# Mutations in a minibinder against a Caryophanon phosphoesterase domain protein

The target is a calcineurin-like phosphoesterase domain-containing protein from Caryophanon.

Target sequence: MQLAIISDLHSNTKALKAVLKHIEDVAPQAPIICLGDLFECTVSKKKAQHLRNMSLEHAAITSEKFQKLLRFLTIRGNQEERIAKVTGLEKFEHYPETITIDDLLFIHGHQFEWSVDWTPTFPNYPQRIIFFGHSHQAAYYVDNLRILAKPNAVLYTEHVTQSFINVGSVVDHLEWALYDTVAKTVTFKKVGY

Starting minibinder: MELEEFVEKLKNDEEFKKAFMQTADYASFEDGFKALFGVLNAGKFTKEELKEYYEKGKKLLEE

In silico complex, binder last:
């Protein structure tokens, strides 16, 4: 059984369509989870402290066409946190910050401590596999070593005690990850490869 | 995840409860609920099984 994992859409309809088509071609039965940053917020972090009651259409780059593509389970990213703050929209109350399922954790990753060169410091999590995004860099982390993922690279998660897995970005790189729940493998996918 | 585990998680995990409530925000309940249960079981459920889990979860939230 397979699970498709996407992240960091940033309101890009064209990129999202391309990735959704690639998922349909590669793994048509795989359900999809998004790790957040569905929208690109129009308001800076500083300005968001002072803005209230904005419409979604003012607080985020979006369209009806884009929103109709959002037919998958999602958690919230830092973009949705900011949009929720300035809009007050109730729909974002139903976007969990994390999801835990068996030995899996789904988290956006903005919660981590990040160095200037985009190196994360991971919290201690009890889960064996942590899926995240945020940095837009497809990579996996074992024993605190970052390994950049090439298209179609396969991580055998049962060969290591714990894996932190950045699924990359839809918006920048047309990237996604495929998790095989039986083999316990992660395959790093990119449209065009 | 089995039905008993689903019920226990829905009762005790507020983030999971938010994920369940997200299914009501979609234009199609079936698509939203398939996404949640698809993630839990990697597309293992039939339409009938999905409906059973939804009705059970909805009852639990009605208290």
């Amino acid at each position: 059984m397979q699970l498709a994992i996407i992240s960091d859409l940033h309101s890009n309809t064209k990129a999202l369509k391309a990735v959704l088509k690639h998922i349909e071609d590669v793994a048509p039965q795989a359900p999809i989870i998004c790790l957040g940053d569905l929208f690109e917020c129009t308001v800076s972090k500083k300005k968001a402290q002072h803005l209230r009651n904005m419409s979604l259409e003012h607080a985020a780059i979006t369209s009806e066409k884009f929103q109709k593509l959002l037919r998958f389970l999602t958690i919230r990213g830092n973009q949705e946190e900011r949009i929720a703050k300035v809009t007050g929209l109730e729909k974002f109350e139903h976007y969990p910050e994390t999801i835990t399922i068996d030995d899996l954790l789904f988290i956006h990753g903005h919660q981590f401590e990040w160095s200037v060169d985009w190196t994360p410091t991971f919290p201690n999590y009890p889960q064996r596999i942590i899926f995240f995004g945020h940095s837009h860099q497809a990579a996996y982390y074992v024993d605190n070593l970052r390994i950049l993922a090439k298209p179609n690279a396969v991580l055998y998660t049962e060969h290591v005690t714990q894996s932190f897995i950045n699924v990359g970005s839809v918006v920048d790189h047309l990237e996604w990850a495929l998790y095989d729940t039986v083999a316990k493998t992660v395959t790093f996918k990119k449209v065009g490869y | 995840m089995e039905l008993e585990e689903f019920v226990e998680k829905l009762k005790n995990d507020e983030e999971f409860k938010k994920a369940f409530m997200q299914t009501a925000d979609y234009a199609s309940f079936e698509d939203g609920f398939k996404a949640l249960f698809g993630v839990l079981n990697a597309g293992k459920f039939t339409k009938e099984e999905l409906k059973e889990y939804y009705e059970k979860g909805k009852k639990l939230l009605e208290e």

All structures and binding outcomes here are computer predictions, and none has been measured.

1. K18L/V39E likely makes the binder much looser than the starting design. Binder K18, in helix 2, rests against target H94 and P96, while V39, in helix 3, contacts target L3 and L73. The variant has no reliable pose. Placing a carboxylate among leucines is plausibly costly, but this round cannot separate the two mutations.

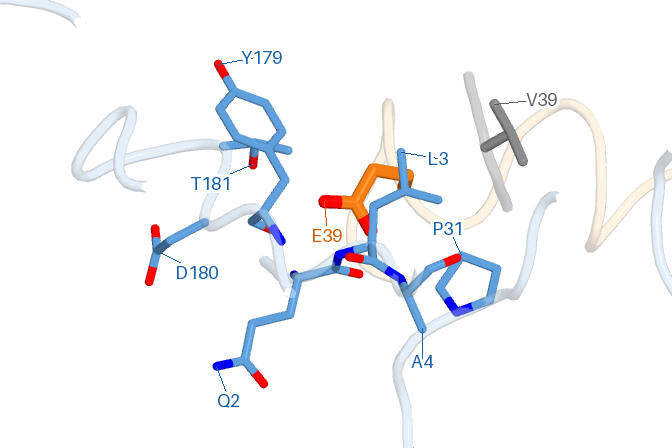
V39E overlaid on the earlier pose near target L3, P31 and Y179, with the old side chain gray, the new one orange and target residues blue. Throughout, dashed lines are the polar contacts of just the one model drawn; the text goes by what most predictions agree on, which may be fewer bonds.

2. For predicted binding, D13Q/D31W is detrimental. Binder loop residue 13 loses its marginal contact with target T100. In helix 3, tryptophan still lies against target R71 but cannot keep the aspartate's salt bridge, and binder Y26 loses a hydrogen bond to the backbone of target F72. Which change matters is unresolved.

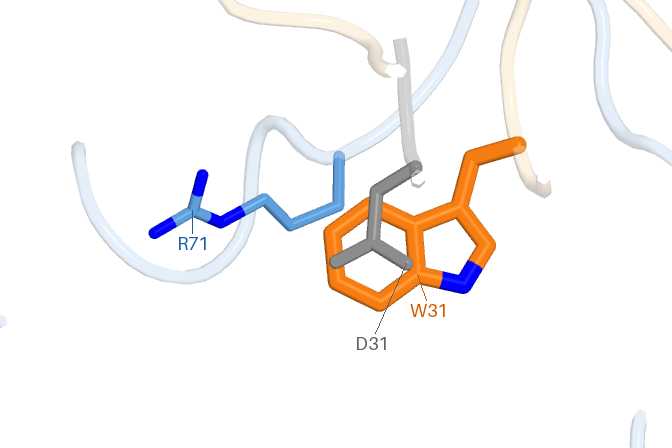
D31W beside target R71.

3. All told, the D13P/G38T variant is predicted to bind far more weakly. The original binder residues only graze the target, D13 at T100 and G38 at P31, yet the variant cannot be placed reliably. Proline may constrain the loop, or a branched side chain may crowd helix 3 against the target.

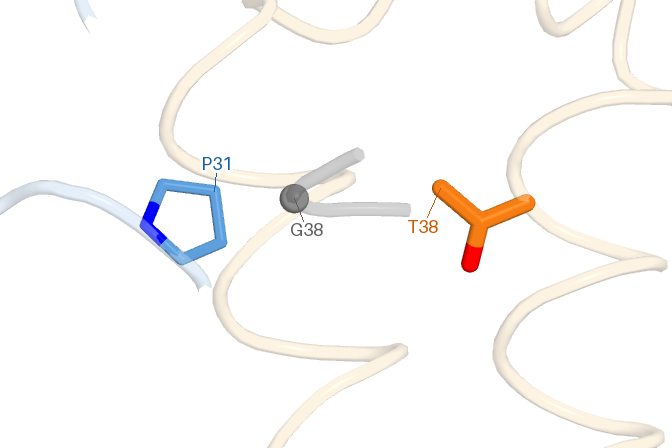
G38T overlaid on the earlier pose beside target P31.

4. K18P/D31P merits attention because it impairs predicted binding. Binder residue 18 no longer brings a positive charge near target R76 and keeps contact with target H94, but loses P96. Residue 31 gives up its salt bridge to target R71. Both prolines fall in helices, so backbone distortion is a plausible cause.

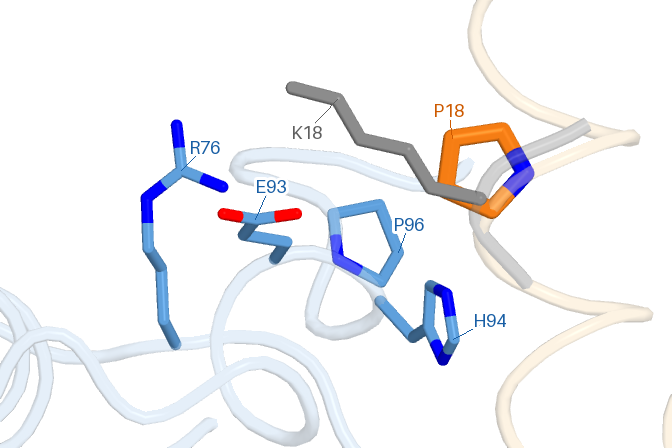
K18P near target R76, H94 and P96.

5. Variant A42D has about the same predicted affinity as the working design. This residue, in the loop after helix 3, trades contact with target M1 for a salt bridge to target K184, while binder V39 loses contact with target L3. Gains and losses may cancel, and the mutation is not kept.

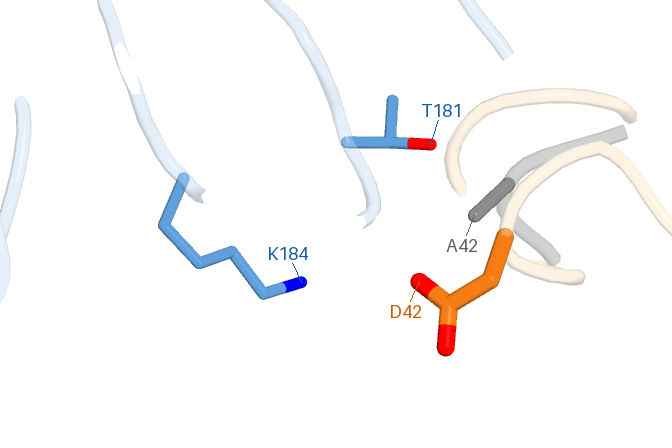
A42D near target T181 and K184, with the old binder overlaid on the new pose.

6. At first sight, A42L seems neutral for predicted binding. The alanine's contact with target M1 disappears, and the leucine finds no consistent partner in this pose, which may explain why its larger nonpolar surface adds nothing. The starting sequence remains the working design.

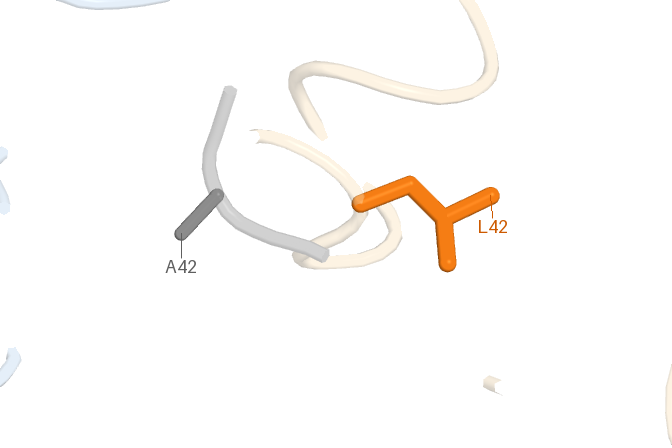
A42L with the old binder overlaid on the new pose and no target residue close enough to draw.

7. L40P likely loosens binding relative to the working design. Proline still touches target I101, as leucine does, but binder Y26 and A42 lose their contacts with the target F72 backbone and M1, respectively. Lacking a backbone NH, proline may disturb helix 3 and shift these other residues.

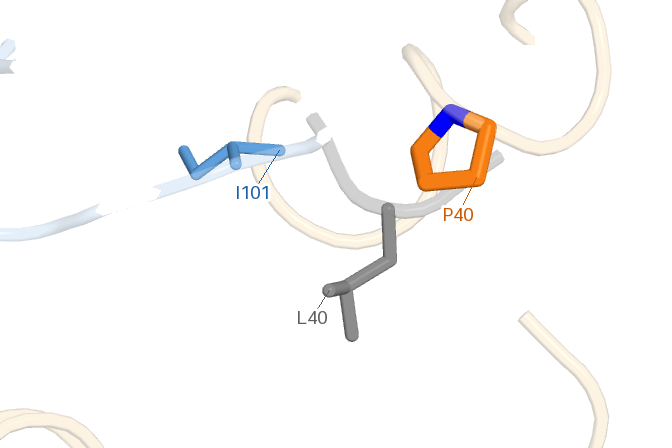
L40P beside target I101, with the old binder overlaid on the new pose.

8. For predicted binding, Q22A is highly beneficial. In helix 2, the glutamine hydrogen-bonds to the backbone of target T74 and H94 and lies against H94 and Y95; alanine retains only the Y95 contact. The pose shifts, bringing binder A19 against target P96, binder D25 against target K91, and binder Y26 against target F39. The smaller side chain apparently permits a fit worth more than the lost hydrogen bonds. This variant becomes the working design.

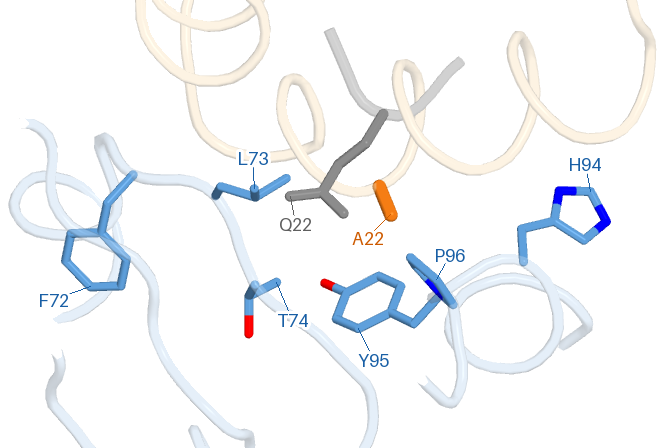
Q22A among target T74, H94, Y95 and P96.

9. Overall, the A22S/T46L variant is expected to bind much more weakly. Serine touches target H94 as well as Y95, and leucine at binder loop position 46 makes fuller contact with target Q29. However, binder K18, A19 and Y26 lose packing with target H94, P96 and K91, respectively. A hydroxyl may suit this close fit poorly, although T46L could equally be responsible.

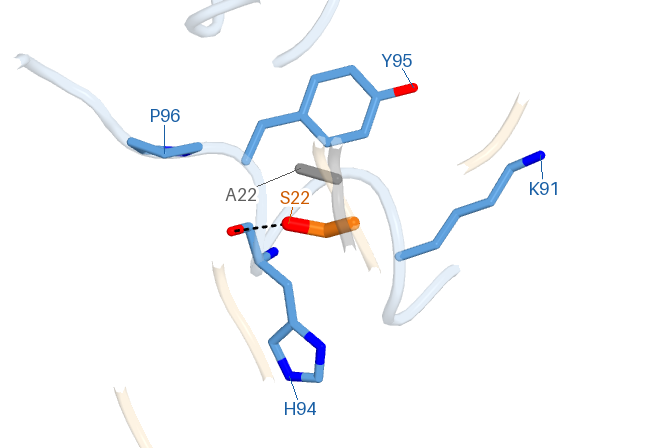
A22S near target K91, H94, Y95 and P96.

10. L36W is of interest because it severely impairs predicted binding in this working design. The leucine, in helix 3, lies against target L73, whereas the tryptophan variant yields no dependable pose. There are therefore no new contacts to explain the result.

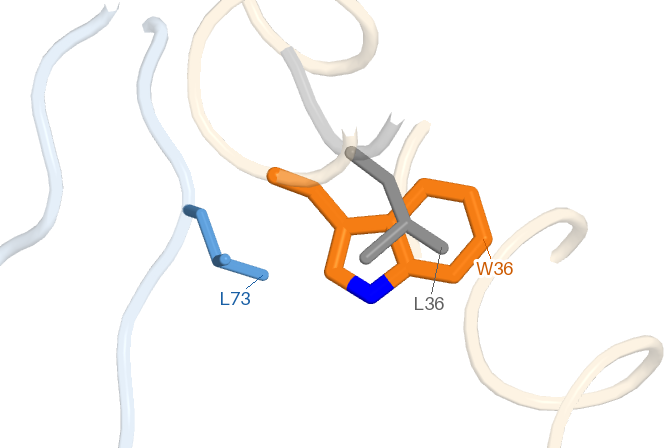
L36W overlaid on the earlier pose beside target L73.

11. Variant A35M brings a loss of predicted affinity. In helix 3, methionine keeps the alanine's contact with target F72 and also reaches target R71. The added contact does not explain the decline, though a long, flexible side chain may be awkward where a methyl group already fits.

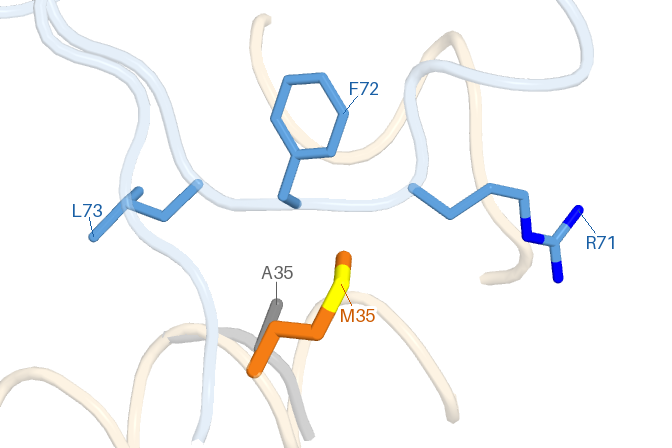
A35M near target R71, F72 and L73.

12. On a first reading, Y26H/A42I seems to help predicted binding. At binder loop position 26, histidine keeps the contacts with target F39 and L70, relinquishes those with Q67, R71 and K91, and hydrogen-bonds to target Y95. Isoleucine at 42 packs against target I101 and T181, where alanine only skirts M1, L3 and T181. Binder L40 also gains contact with target I101. Either mutation could account for the gain, and both are carried forward.

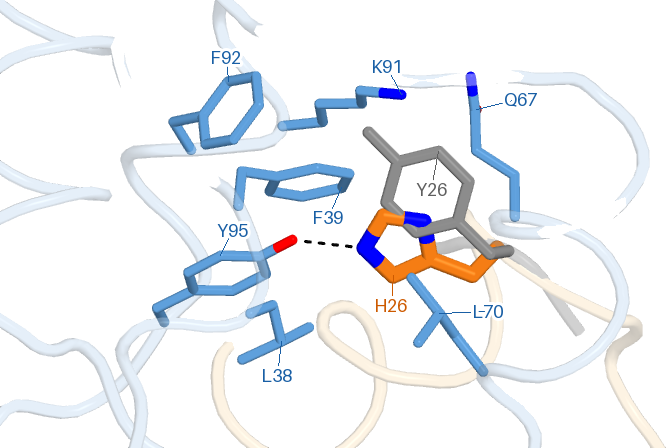
Y26H among target F39, L70, K91 and Y95.

13. G43L likely makes the binder far looser than the working design. This loop glycine lightly touches target M1, Q2 and P31, and with leucine no credible pose emerges. The site may lack room for a side chain, or the loop may need backbone angles that favor glycine.

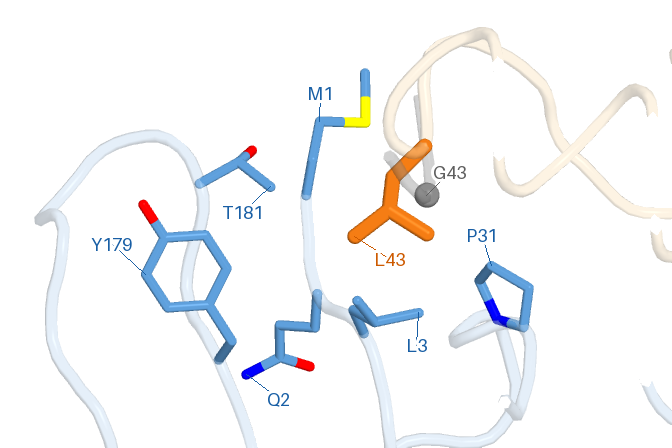
G43L near target M1, Q2, L3 and P31.

14. For predicted binding, M21F is neutral. The methionine in helix 2 touches target H94, while phenylalanine makes no persistent contact with the target. The lost contact therefore appears to contribute little, and the working design keeps methionine.

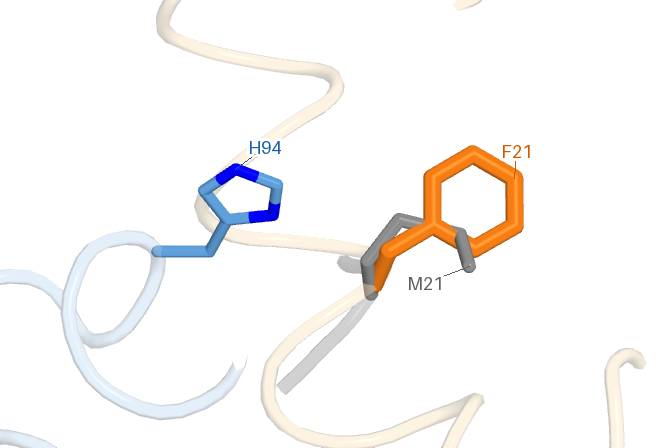
M21F near target H94.

15. Taken as a whole, the G38F/I42Q variant is predicted to bind far more weakly. It has no trustworthy pose. Phenylalanine adds bulk where binder G38 brushes target P31, and glutamine puts a polar amide where binder I42 meets target I101 and T181. Both variants that enlarge G38 fare badly, suggesting limited space, but each carries a second mutation.

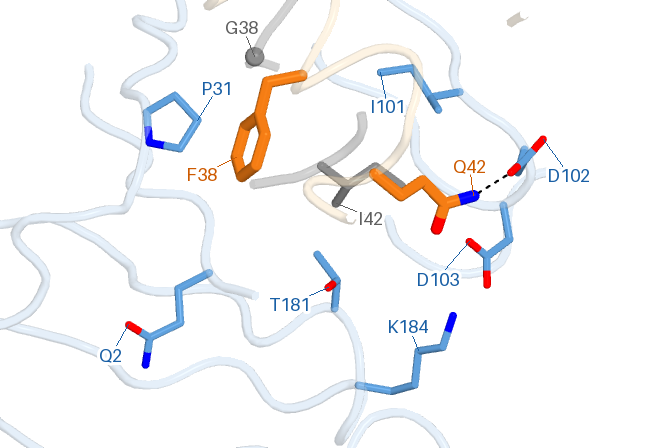
I42Q and G38F near target P31, I101 and T181.

16. I42L deserves attention because it improves predicted binding. Both side chains contact target I101 and T181, so the contacts alone give no explanation; leucine's different branching may fit better. Its neutral result in round 6, on an earlier sequence and pose, suggests that its value depends on context. The mutation joins the working design.

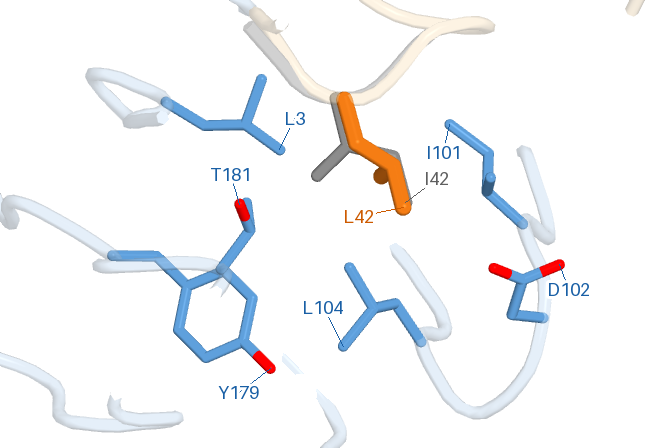
I42L among target L3, I101, L104 and T181.

17. Variant A27S/L36W brings a gain in predicted affinity. Serine at binder loop position 27 keeps the contact with target R71, while tryptophan keeps target L73 and extends to P96. Binder A22 gains target K91 and H94, and binder T23 moves from target F72 to T74. The contrast with round 10 could arise from A27S or from the intervening changes at 26 and 42, so tryptophan cannot be credited alone. Both mutations are kept.

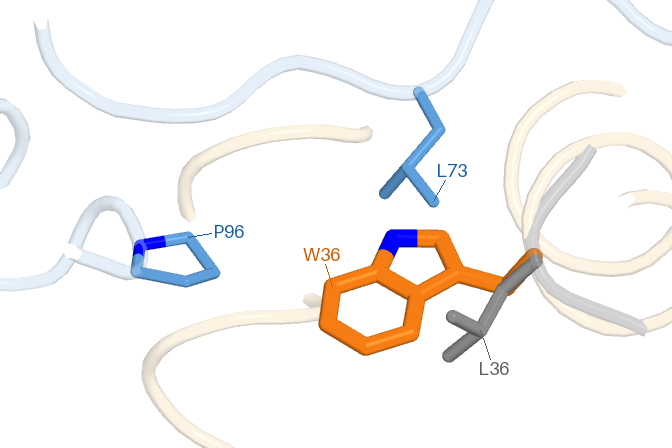
L36W beside target L73 and P96.

18. On inspection, D31E seems neutral for predicted binding. The longer side chain preserves the negative charge but makes only glancing contact with target R71, in place of the aspartate's salt bridge. That bridge thus appears dispensable here, which cautions against blaming its loss for rounds 2 and 4. Aspartate is retained.

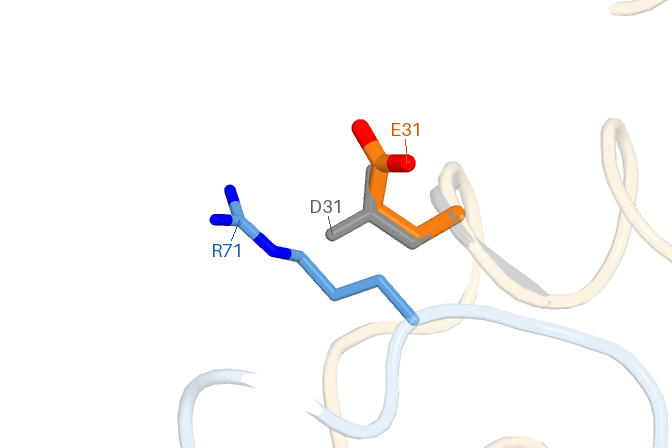
D31E beside target R71.

The best design is that of round 17, which carries Q22A/Y26H/A27S/L36W/A42L relative to the start and is predicted to bind far more strongly.

Final minibinder: MELEEFVEKLKNDEEFKKAFMATADHSSFEDGFKAWFGVLNLGKFTKEELKEYYEKGKKLLEE

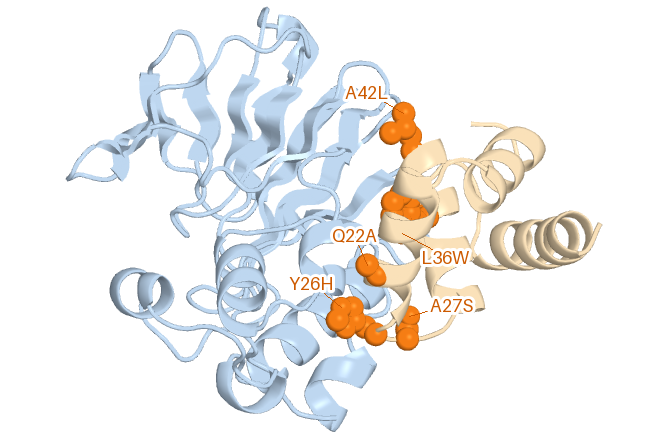
The final complex, with the target pale blue, the binder pale orange and side chains that differ from the start shown as orange spheres.

Against this target, the predictions favor a close, largely nonpolar fit. In helix 2, binder position 22 does best with alanine against target K91, H94 and Y95. In the following loop, histidine at 26 is well accommodated, touching target F39 and L70 and hydrogen-bonding to Y95. Helix 3 supplies a hydrophobic face: A35 meets target F72, V39 meets target P31, I33 and L73, and L40 meets target I101. Tryptophan at 36, spanning target L73 and P96, and leucine at 42, beside target I101, are favored only in the later sequence context.

Salt bridges from binder D25, D31 and K47 to target K91, R71 and E24, respectively, accompany this packing, although no round shows that any is required. The predictions argue against a long side chain at binder position 35, leucine in place of G43, and proline in the contacting helices. On the weaker evidence of paired mutations, they also disfavor a charge at 39 and added bulk at 38.